Q: Which surface of the target does the binder cover? The target is an archaeal bifunctional nuclease family protein, possibly a single domain: MSFIEVEIYEVGRTGDGAIILLQGVDDMTEKVLPILCSPMQGGSIKMGMSQLENSRPHSHDLFVEIMNELGCALDKVLVTEMQDSVYYAELHLSRYTSDSSENLVLDARPSDSIAIAARVRSPIYVDEGLMETRGVSPSSFKKKE

The starting design is a 78-residue minibinder: QKRSFNEEEFIAEFLELLEASKPENAKTEVLKFALSFISEVADDFFYTGDGGDDFSEEEVVAFLRELFEIYLASLARR

In silico complex, binder last:
């Protein structure tokens, strides 16, 4: 199983939702992986990308506060496909105690994971096979004026 | 639909998780529960499709903060 590092290329609105476009940081083909989400989730991701602190807190902001208070750091997010087009994400955390360190994996929706990753500037990775299978040209989203 | 957001039930589940967890695992359970709550309750598409009848972001944030305070209180009882 192979993963490629991606960045958030764009978060756009659709009619009744939002769309996240992930693009490989080293990908010369410029393919993007589209992920559909709710308008609230898209808004949260945009807020995380901008790092604005004067906005109303989102639940993802509080999650980051809780994570930090518990001594956990987000090492990476992995995005893959589970069961027939249901996208899945893992939050890979590390935690240090006085006696040991440990790794922790939490399952989450890609939208929530990306919103959290954006806030803490954690790297995001996508299953290479998923990008190959579901990735599209960015021109698919920029054809109109 | 709105009844799936029963605050008392969520708090009861959280307390049961904390009581059942070994102290070394309690932090993990807090994070898992917080993510589960965000996924089930704050999703605009969950149950409503109409988006306007569920918790506001302020209510979601307030509830998550309450859960964390309950966790901190549980540590003080140890």
């Amino acid at each position: 199983m192979s993963f490629i590092e991606v960045e958030i290329y764009e978060v756009g609105r659709t009619g009744d939702g939002a769309i996240i476009l992930l693009q490989g940081v080293d990908d010369m083909t410029e393919k993007v992986l589209p992920i559909l989400c709710s308008p609230m989730q898209g808004g949260s991701i945009k807020m995380g990308m901008s790092q604005l602190e004067n906005s109303r807190p989102h639940s993802h902001d509080l999650f980051v506060e809780i994570m930090n208070e518990l001594g956990c750091a987000l090492d990476k997010v992995l995005v893959t496909e589970m069961q027939d087009s249901v996208y899945y994400a893992e939050l890979h955390l590390s935690r240090y105690t006085s006696d040991s360190s440990e790794n922790l994996v939490l399952d989450a929706r890609p939208s929530d994971s990306i919103a959290i990753a954006a806030r803490v500037r954690s790297p995001i990775y996508v299953d290479e096979g998923l990008m190959e299978t579901r990735g599209v040209s960015p021109s698919s989203f920029k054809k109109k004026e | 639909q709105k009844r799936s957001f029963n605050e008392e039930e969520f708090i009861a589940e959280f307390l049961e998780l904390l009581e059942a967890s070994k102290p070394e695992n309690a932090k993990t359970e807090v994070l898992k529960f917080a993510l589960s709550f965000i996924s089930e309750v704050a999703d605009d598409f969950f149950y409503t499709g109409d988006g306007g009848d569920d918790f506001s972001e302020e209510e979601v944030v307030a509830f998550l903060r309450e859960l964390f305070e309950i966790y901190l209180a549980s540590l003080a009882r140890r």

A: The binder's second and third helices cover a hydrophobic patch, formed by the target's helical Leu62, Phe63, Ile66 and Leu70 and the strand residues Leu91, Leu106 and Ala108. Charged target residues, including Arg56, Glu65, Arg95 and Arg109, line the rim. All structures and outcomes here are computed, and none has been measured experimentally.

Q: In the binder's second helix, Asp43 forms a salt bridge with target Arg109. What does Asp43→Asn do?

A: Predicted affinity is about the same. Asn43 gives up the salt bridge and hydrogen-bonds to target Gln41, so one polar contact may compensate for the other. The starting sequence remains the working design.

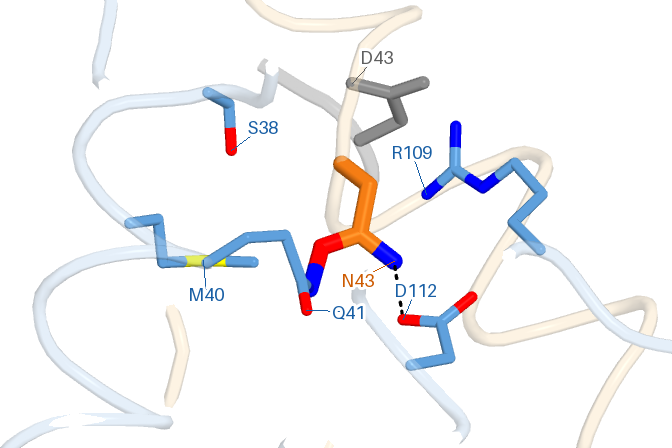
Asp43→Asn near target Gln41 and Arg109, with the old side chain gray, the new one orange and target residues blue. Each close-up shows one of several predicted models, with close polar atoms joined by dashes; some don't hold up in repeat predictions, and the text doesn't count them.

Q: Binder Leu35, in the same helix, rests against target Phe63, Leu91, Leu106 and Ala108. How does Leu35→Ile fare?

A: It is level by the score and is not kept. Ile35 retains all those partners except Leu106, while binder Glu58 stops packing against target Arg56. The patch seems to tolerate a differently branched hydrocarbon of equal size.

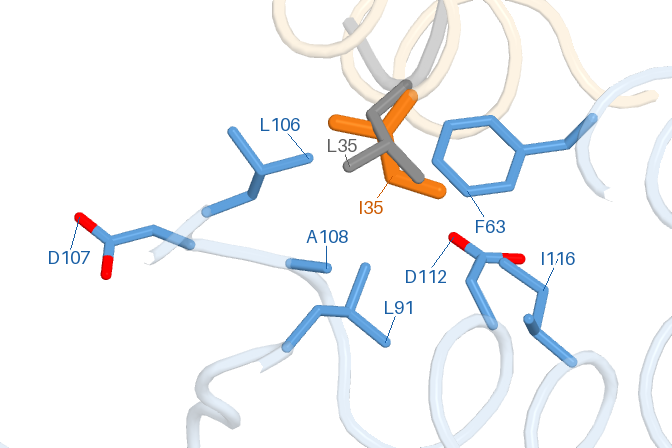
Leu35→Ile among target Phe63, Leu91, Leu106 and Ala108.

Q: In the third helix, binder Glu58 lies along target Arg56 and pairs with its charge. What about Glu58→Asp?

A: Predicted affinity hardly moves, so Glu58 stays. The shorter aspartate loses the packing but still makes the salt bridge.

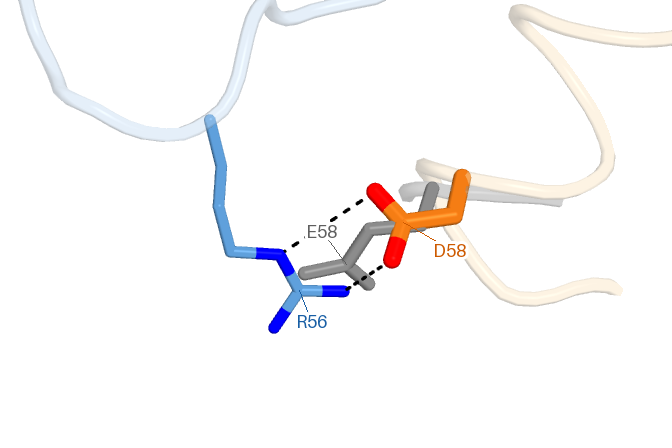
Glu58→Asp beside target Arg56.

Q: And Glu58→Gln, which removes the charge facing Arg56?

A: Again the score shows no real difference, and the working design stands. Gln58 only grazes target Pro57, while binder Leu31 gains contact with target Cys72 and binder Val61 with target Ser59. Either the salt bridge matters little in this setting or those gains offset its loss.

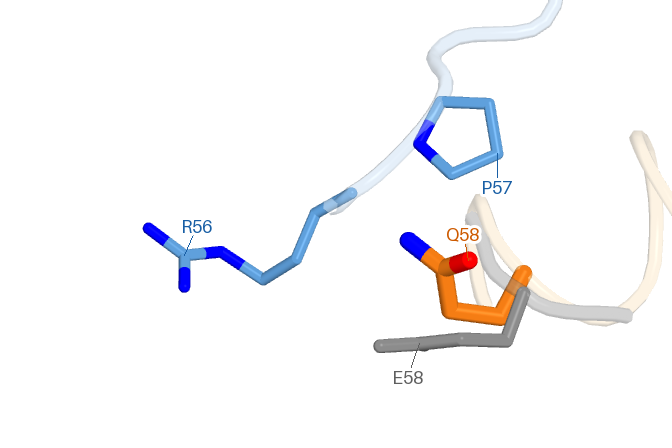
Glu58→Gln near target Arg56 and Pro57.

Q: Binder Leu31, in the second helix, nestles among target Phe63, Met67, Leu70 and Leu106. What happens with Leu31→Trp?

A: Predicted affinity is far lower, and the replacement is dropped. The binder can no longer be placed with confidence, so new contacts cannot be described. Tryptophan's rigid double ring is probably too large for a hollow that leucine fills.

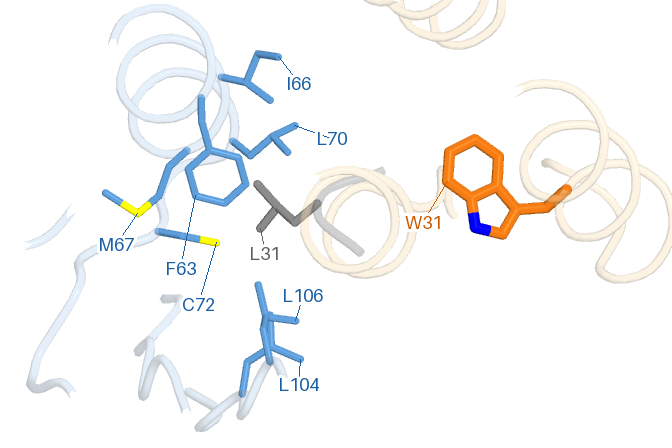
Leu31→Trp, overlaid on the earlier design's pose, among target Phe63, Met67, Leu70 and Leu106.

Q: Next door, binder Lys32 leans on target Leu106. What comes of Lys32→Gln?

A: This design is superior by the score and becomes the working design. Gln32 keeps the Leu106 contact and adds a hydrogen bond to the backbone of target Asp107, and binder Val61 picks up target Ser59. An amide is well suited to pairing with a strand's exposed backbone, which may explain the gain.

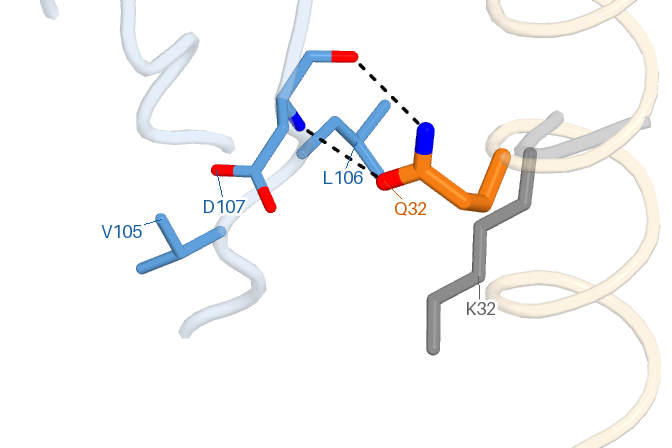
Lys32→Gln beside target Leu106 and Asp107.

Q: Binder Ala42, farther along the second helix, has no consistent contact with the target. What does Ala42→Asp do?

A: Predicted affinity is higher, and Asp42 is carried forward with Gln32. It just brushes target Met40 and Arg109, while Gln32 loses its packing on Leu106. A negative charge near the arginine could help, though such faint contacts leave the reason uncertain.

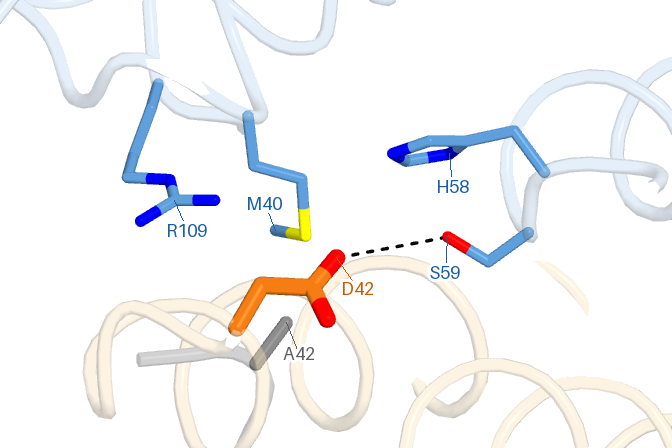
Ala42→Asp near target Met40 and Arg109.

Q: Binder Glu58 still forms its salt bridge with target Arg56. How does Glu58→Asp fare in this working design?

A: This time it is inferior by the score, so Glu58 stays. Asp58 makes the same salt bridge, and the contacts do not explain the decline. A replacement that is neutral in one background need not be neutral in another.

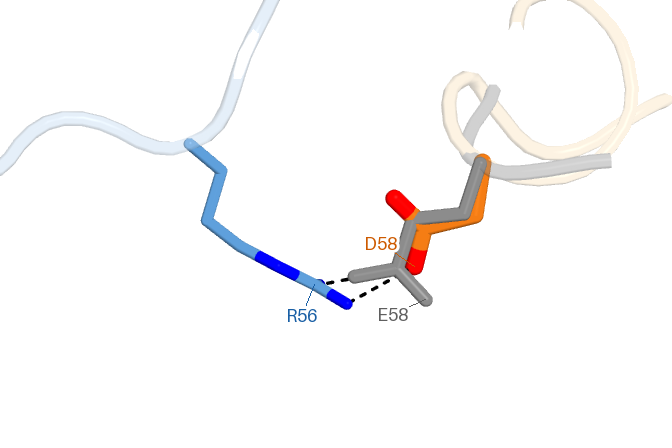
Glu58→Asp next to target Arg56.

Q: Binder Tyr47, late in the second helix, holds no steady contact with the target. What follows from Tyr47→Phe?

A: Predicted affinity is much lower, and tyrosine is retained. Phe47 has no steady partner on the target either. The missing hydroxyl might matter to the binder's own structure, but the interface contacts offer no explanation.

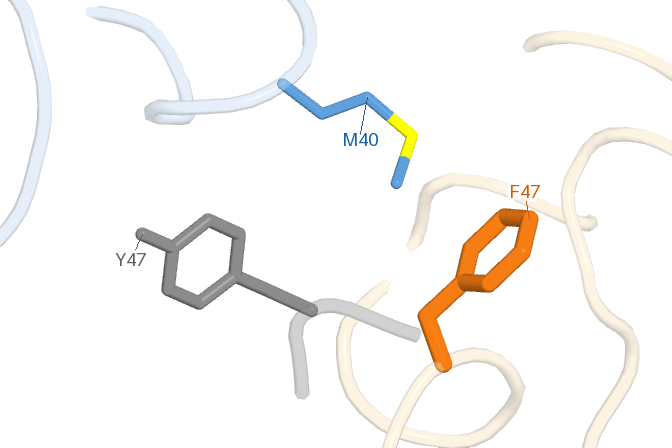
Tyr47→Phe near target Met40, with the old binder overlaid on the new pose.

Q: Binder Val60, in the third helix, only skims target Ser59. What about Val60→Gln?

A: The two designs are comparable by the score, so valine stays. Gln60 lightly touches target Met40 and Ser59. This position seems peripheral enough to accept either a small hydrophobic or a longer polar side chain.

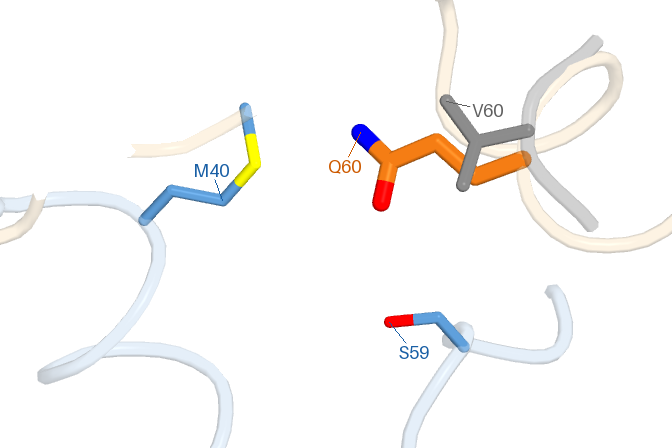
Val60→Gln near target Met40 and Ser59.

Q: Binder Leu35 now sits against target Phe63, Leu106 and Ala108. What is the effect of Leu35→Glu?

A: The design is far inferior by the score and is discarded. No reliable binding pose emerges. Burying a carboxylate among nonpolar side chains is costly, which would explain why isoleucine is tolerated here and glutamate is not.

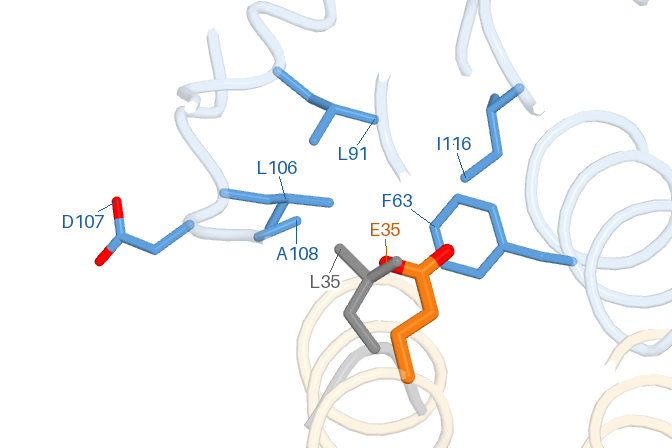
Leu35→Glu, overlaid on the earlier design's pose, by target Phe63, Leu106 and Ala108.

Q: Binder Tyr47 has no steady target partner, and Leu64, in the third helix, meets target Ser59 and Leu62. How do Tyr47→Ala and Leu64→Ile do together?

A: Predicted affinity is far lower, and neither is kept. Ala47 makes no lasting contact, and Ile64 retains Leu62 but loses Ser59. The earlier result with phenylalanine makes the loss of tyrosine a suspect, but this design cannot separate the two effects.

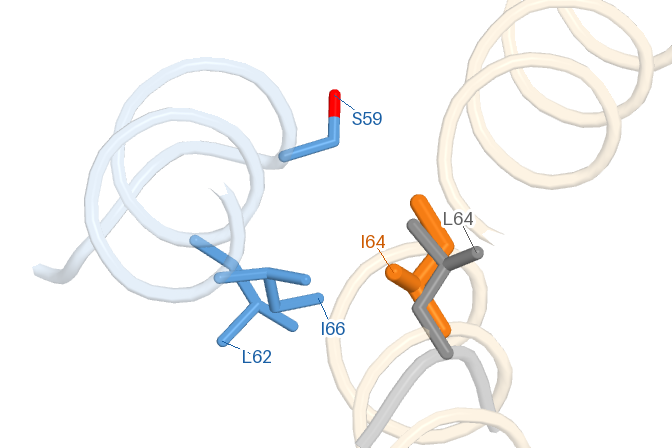
Leu64→Ile near target Ser59, Leu62 and Ile66.

Q: In the second helix, binder Lys27 packs against target Leu70 and Arg95, close to the arginine's like charge, and binder Asp43 pairs with target Arg109. What do Lys27→Val and Asp43→Glu do together?

A: The pair is superior by the score, and both enter the working design. Val27 keeps both packing contacts without a positive charge, while Glu43 only grazes Arg109 in this model. Relief of repulsion is a plausible reason, but neither replacement is tested alone, so the credit cannot be assigned.

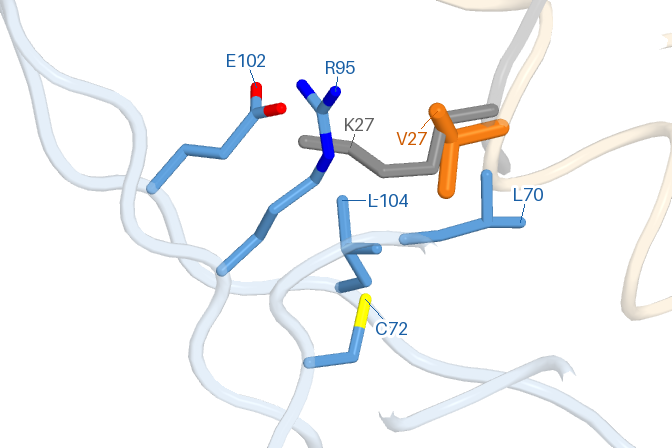
Lys27→Val near target Leu70 and Arg95.

Q: Binder Val30, in the second helix, touches target Leu70 at the start but has no steady contact now. What does Val30→Leu give?

A: It gives much lower predicted affinity, and Val30 stays. Leu30 makes marginal contact with target Ile66 and Leu70. Elsewhere, binder Val61 gains target Leu62 and binder Glu57 loses target Met40. The extra bulk may shift how the helices sit, though these small changes do not account for so large a drop.

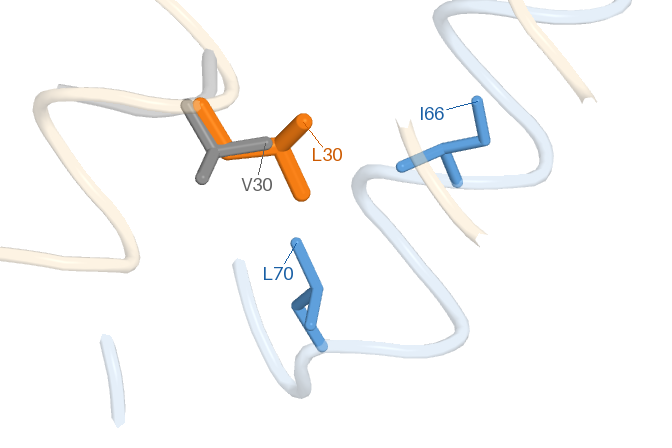
Val30→Leu near target Ile66 and Leu70.

Q: Binder Leu64 currently rests on target Leu62. How does Leu64→Met compare?

A: It is inferior by the score and is set aside. Met64 reaches target Ser59 as well as Leu62, so an added contact does not ensure an improvement. Leucine's compact shape may fit better than methionine's flexible chain.

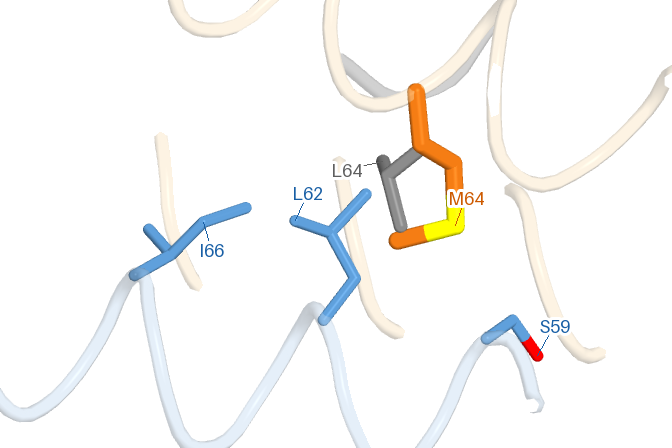
Leu64→Met beside target Ser59 and Leu62.

Q: Its neighbor, binder Arg65, lies against target Leu62 and forms a salt bridge with target Glu65. What happens with Arg65→Ile?

A: Predicted affinity is sharply lower, so arginine remains. Ile65 keeps Leu62 but cannot make the salt bridge, and binder Val61 loses target His58 and Ser59. A short, branched side chain may unsettle this stretch of the third helix, beyond simply removing a charge.

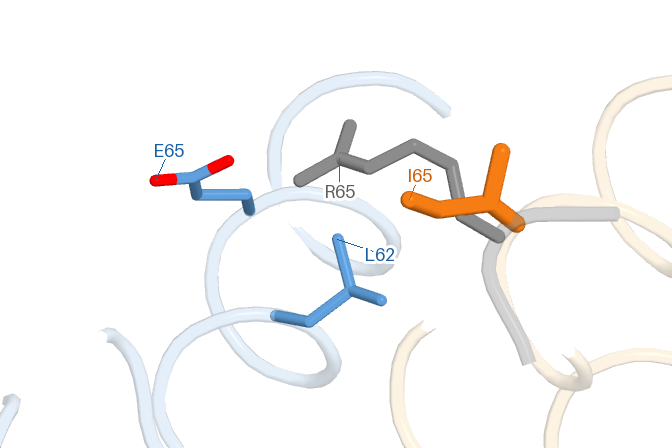
Arg65→Ile near target Leu62 and Glu65.

Q: Binder Ala34, in the second helix, touches target Phe63. What does Ala34→Leu do?

A: Predicted affinity is higher, and the replacement is kept. Leu34 contacts target Ile66 as well as Phe63, probably filling hydrophobic space that alanine leaves open. Binder Glu57 loses target Met40, and binder Arg65 loses its salt bridge, which suggests that bridge is not the whole of arginine's value.

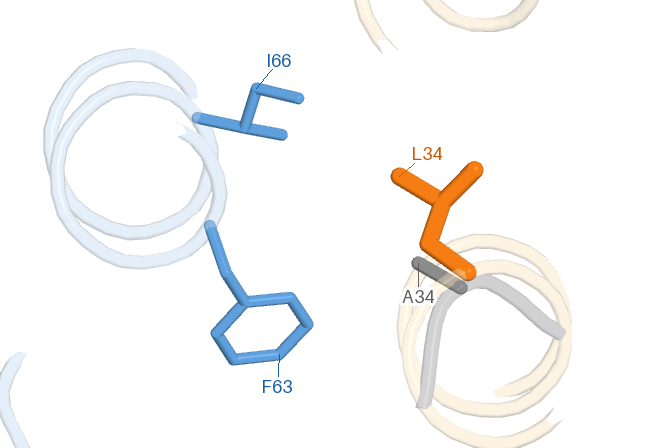
Ala34→Leu against target Phe63 and Ile66.

Q: Which design is best overall?

A: This last one, carrying Lys27→Val, Lys32→Gln, Ala34→Leu, Ala42→Asp and Asp43→Glu. Its predicted affinity is far higher than that of the start, and its interface is modelled with confidence. Its sequence is: QKRSFNEEEFIAEFLELLEASKPENAVTEVLQFLLSFISEVDEDFFYTGDGGDDFSEEEVVAFLRELFEIYLASLARR

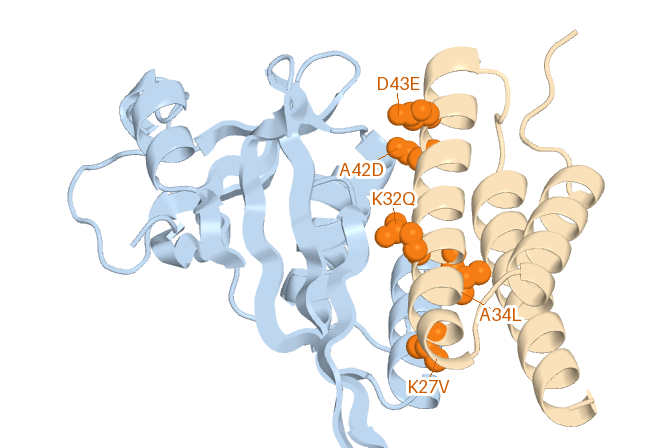
The final complex, with the target pale blue, the binder pale orange and side chains that differ from the start as orange spheres.

Q: What does this target want from a binder?

A: The predictions favor medium-sized aliphatic side chains over the central patch. Binder Leu31, Leu34 and Leu35 surround target Phe63, with Val27 reaching target Leu70 and Arg95. From the third helix, binder Val61, Leu64 and Arg65 cover target Leu62, and Phe68 lies on target Ile66 and Leu70.

At the rim, they favor polar and acidic partners. In the final model, binder Gln32 hydrogen-bonds to the backbone of target Asp107, Asp42 to target Ser38, and Glu57 to target His58 and the Ser59 backbone. Binder Glu43 and Glu58 pair with target Arg109 and Arg56, although neutral amides at those positions score about as well as the acids in the starting design.

The predictions disfavor tryptophan at binder position 31, glutamate at 35, leucine at 30, methionine at 64 and isoleucine at 65, and in a later background aspartate at 58. They also favor keeping Tyr47, even though it makes no steady contact with the target.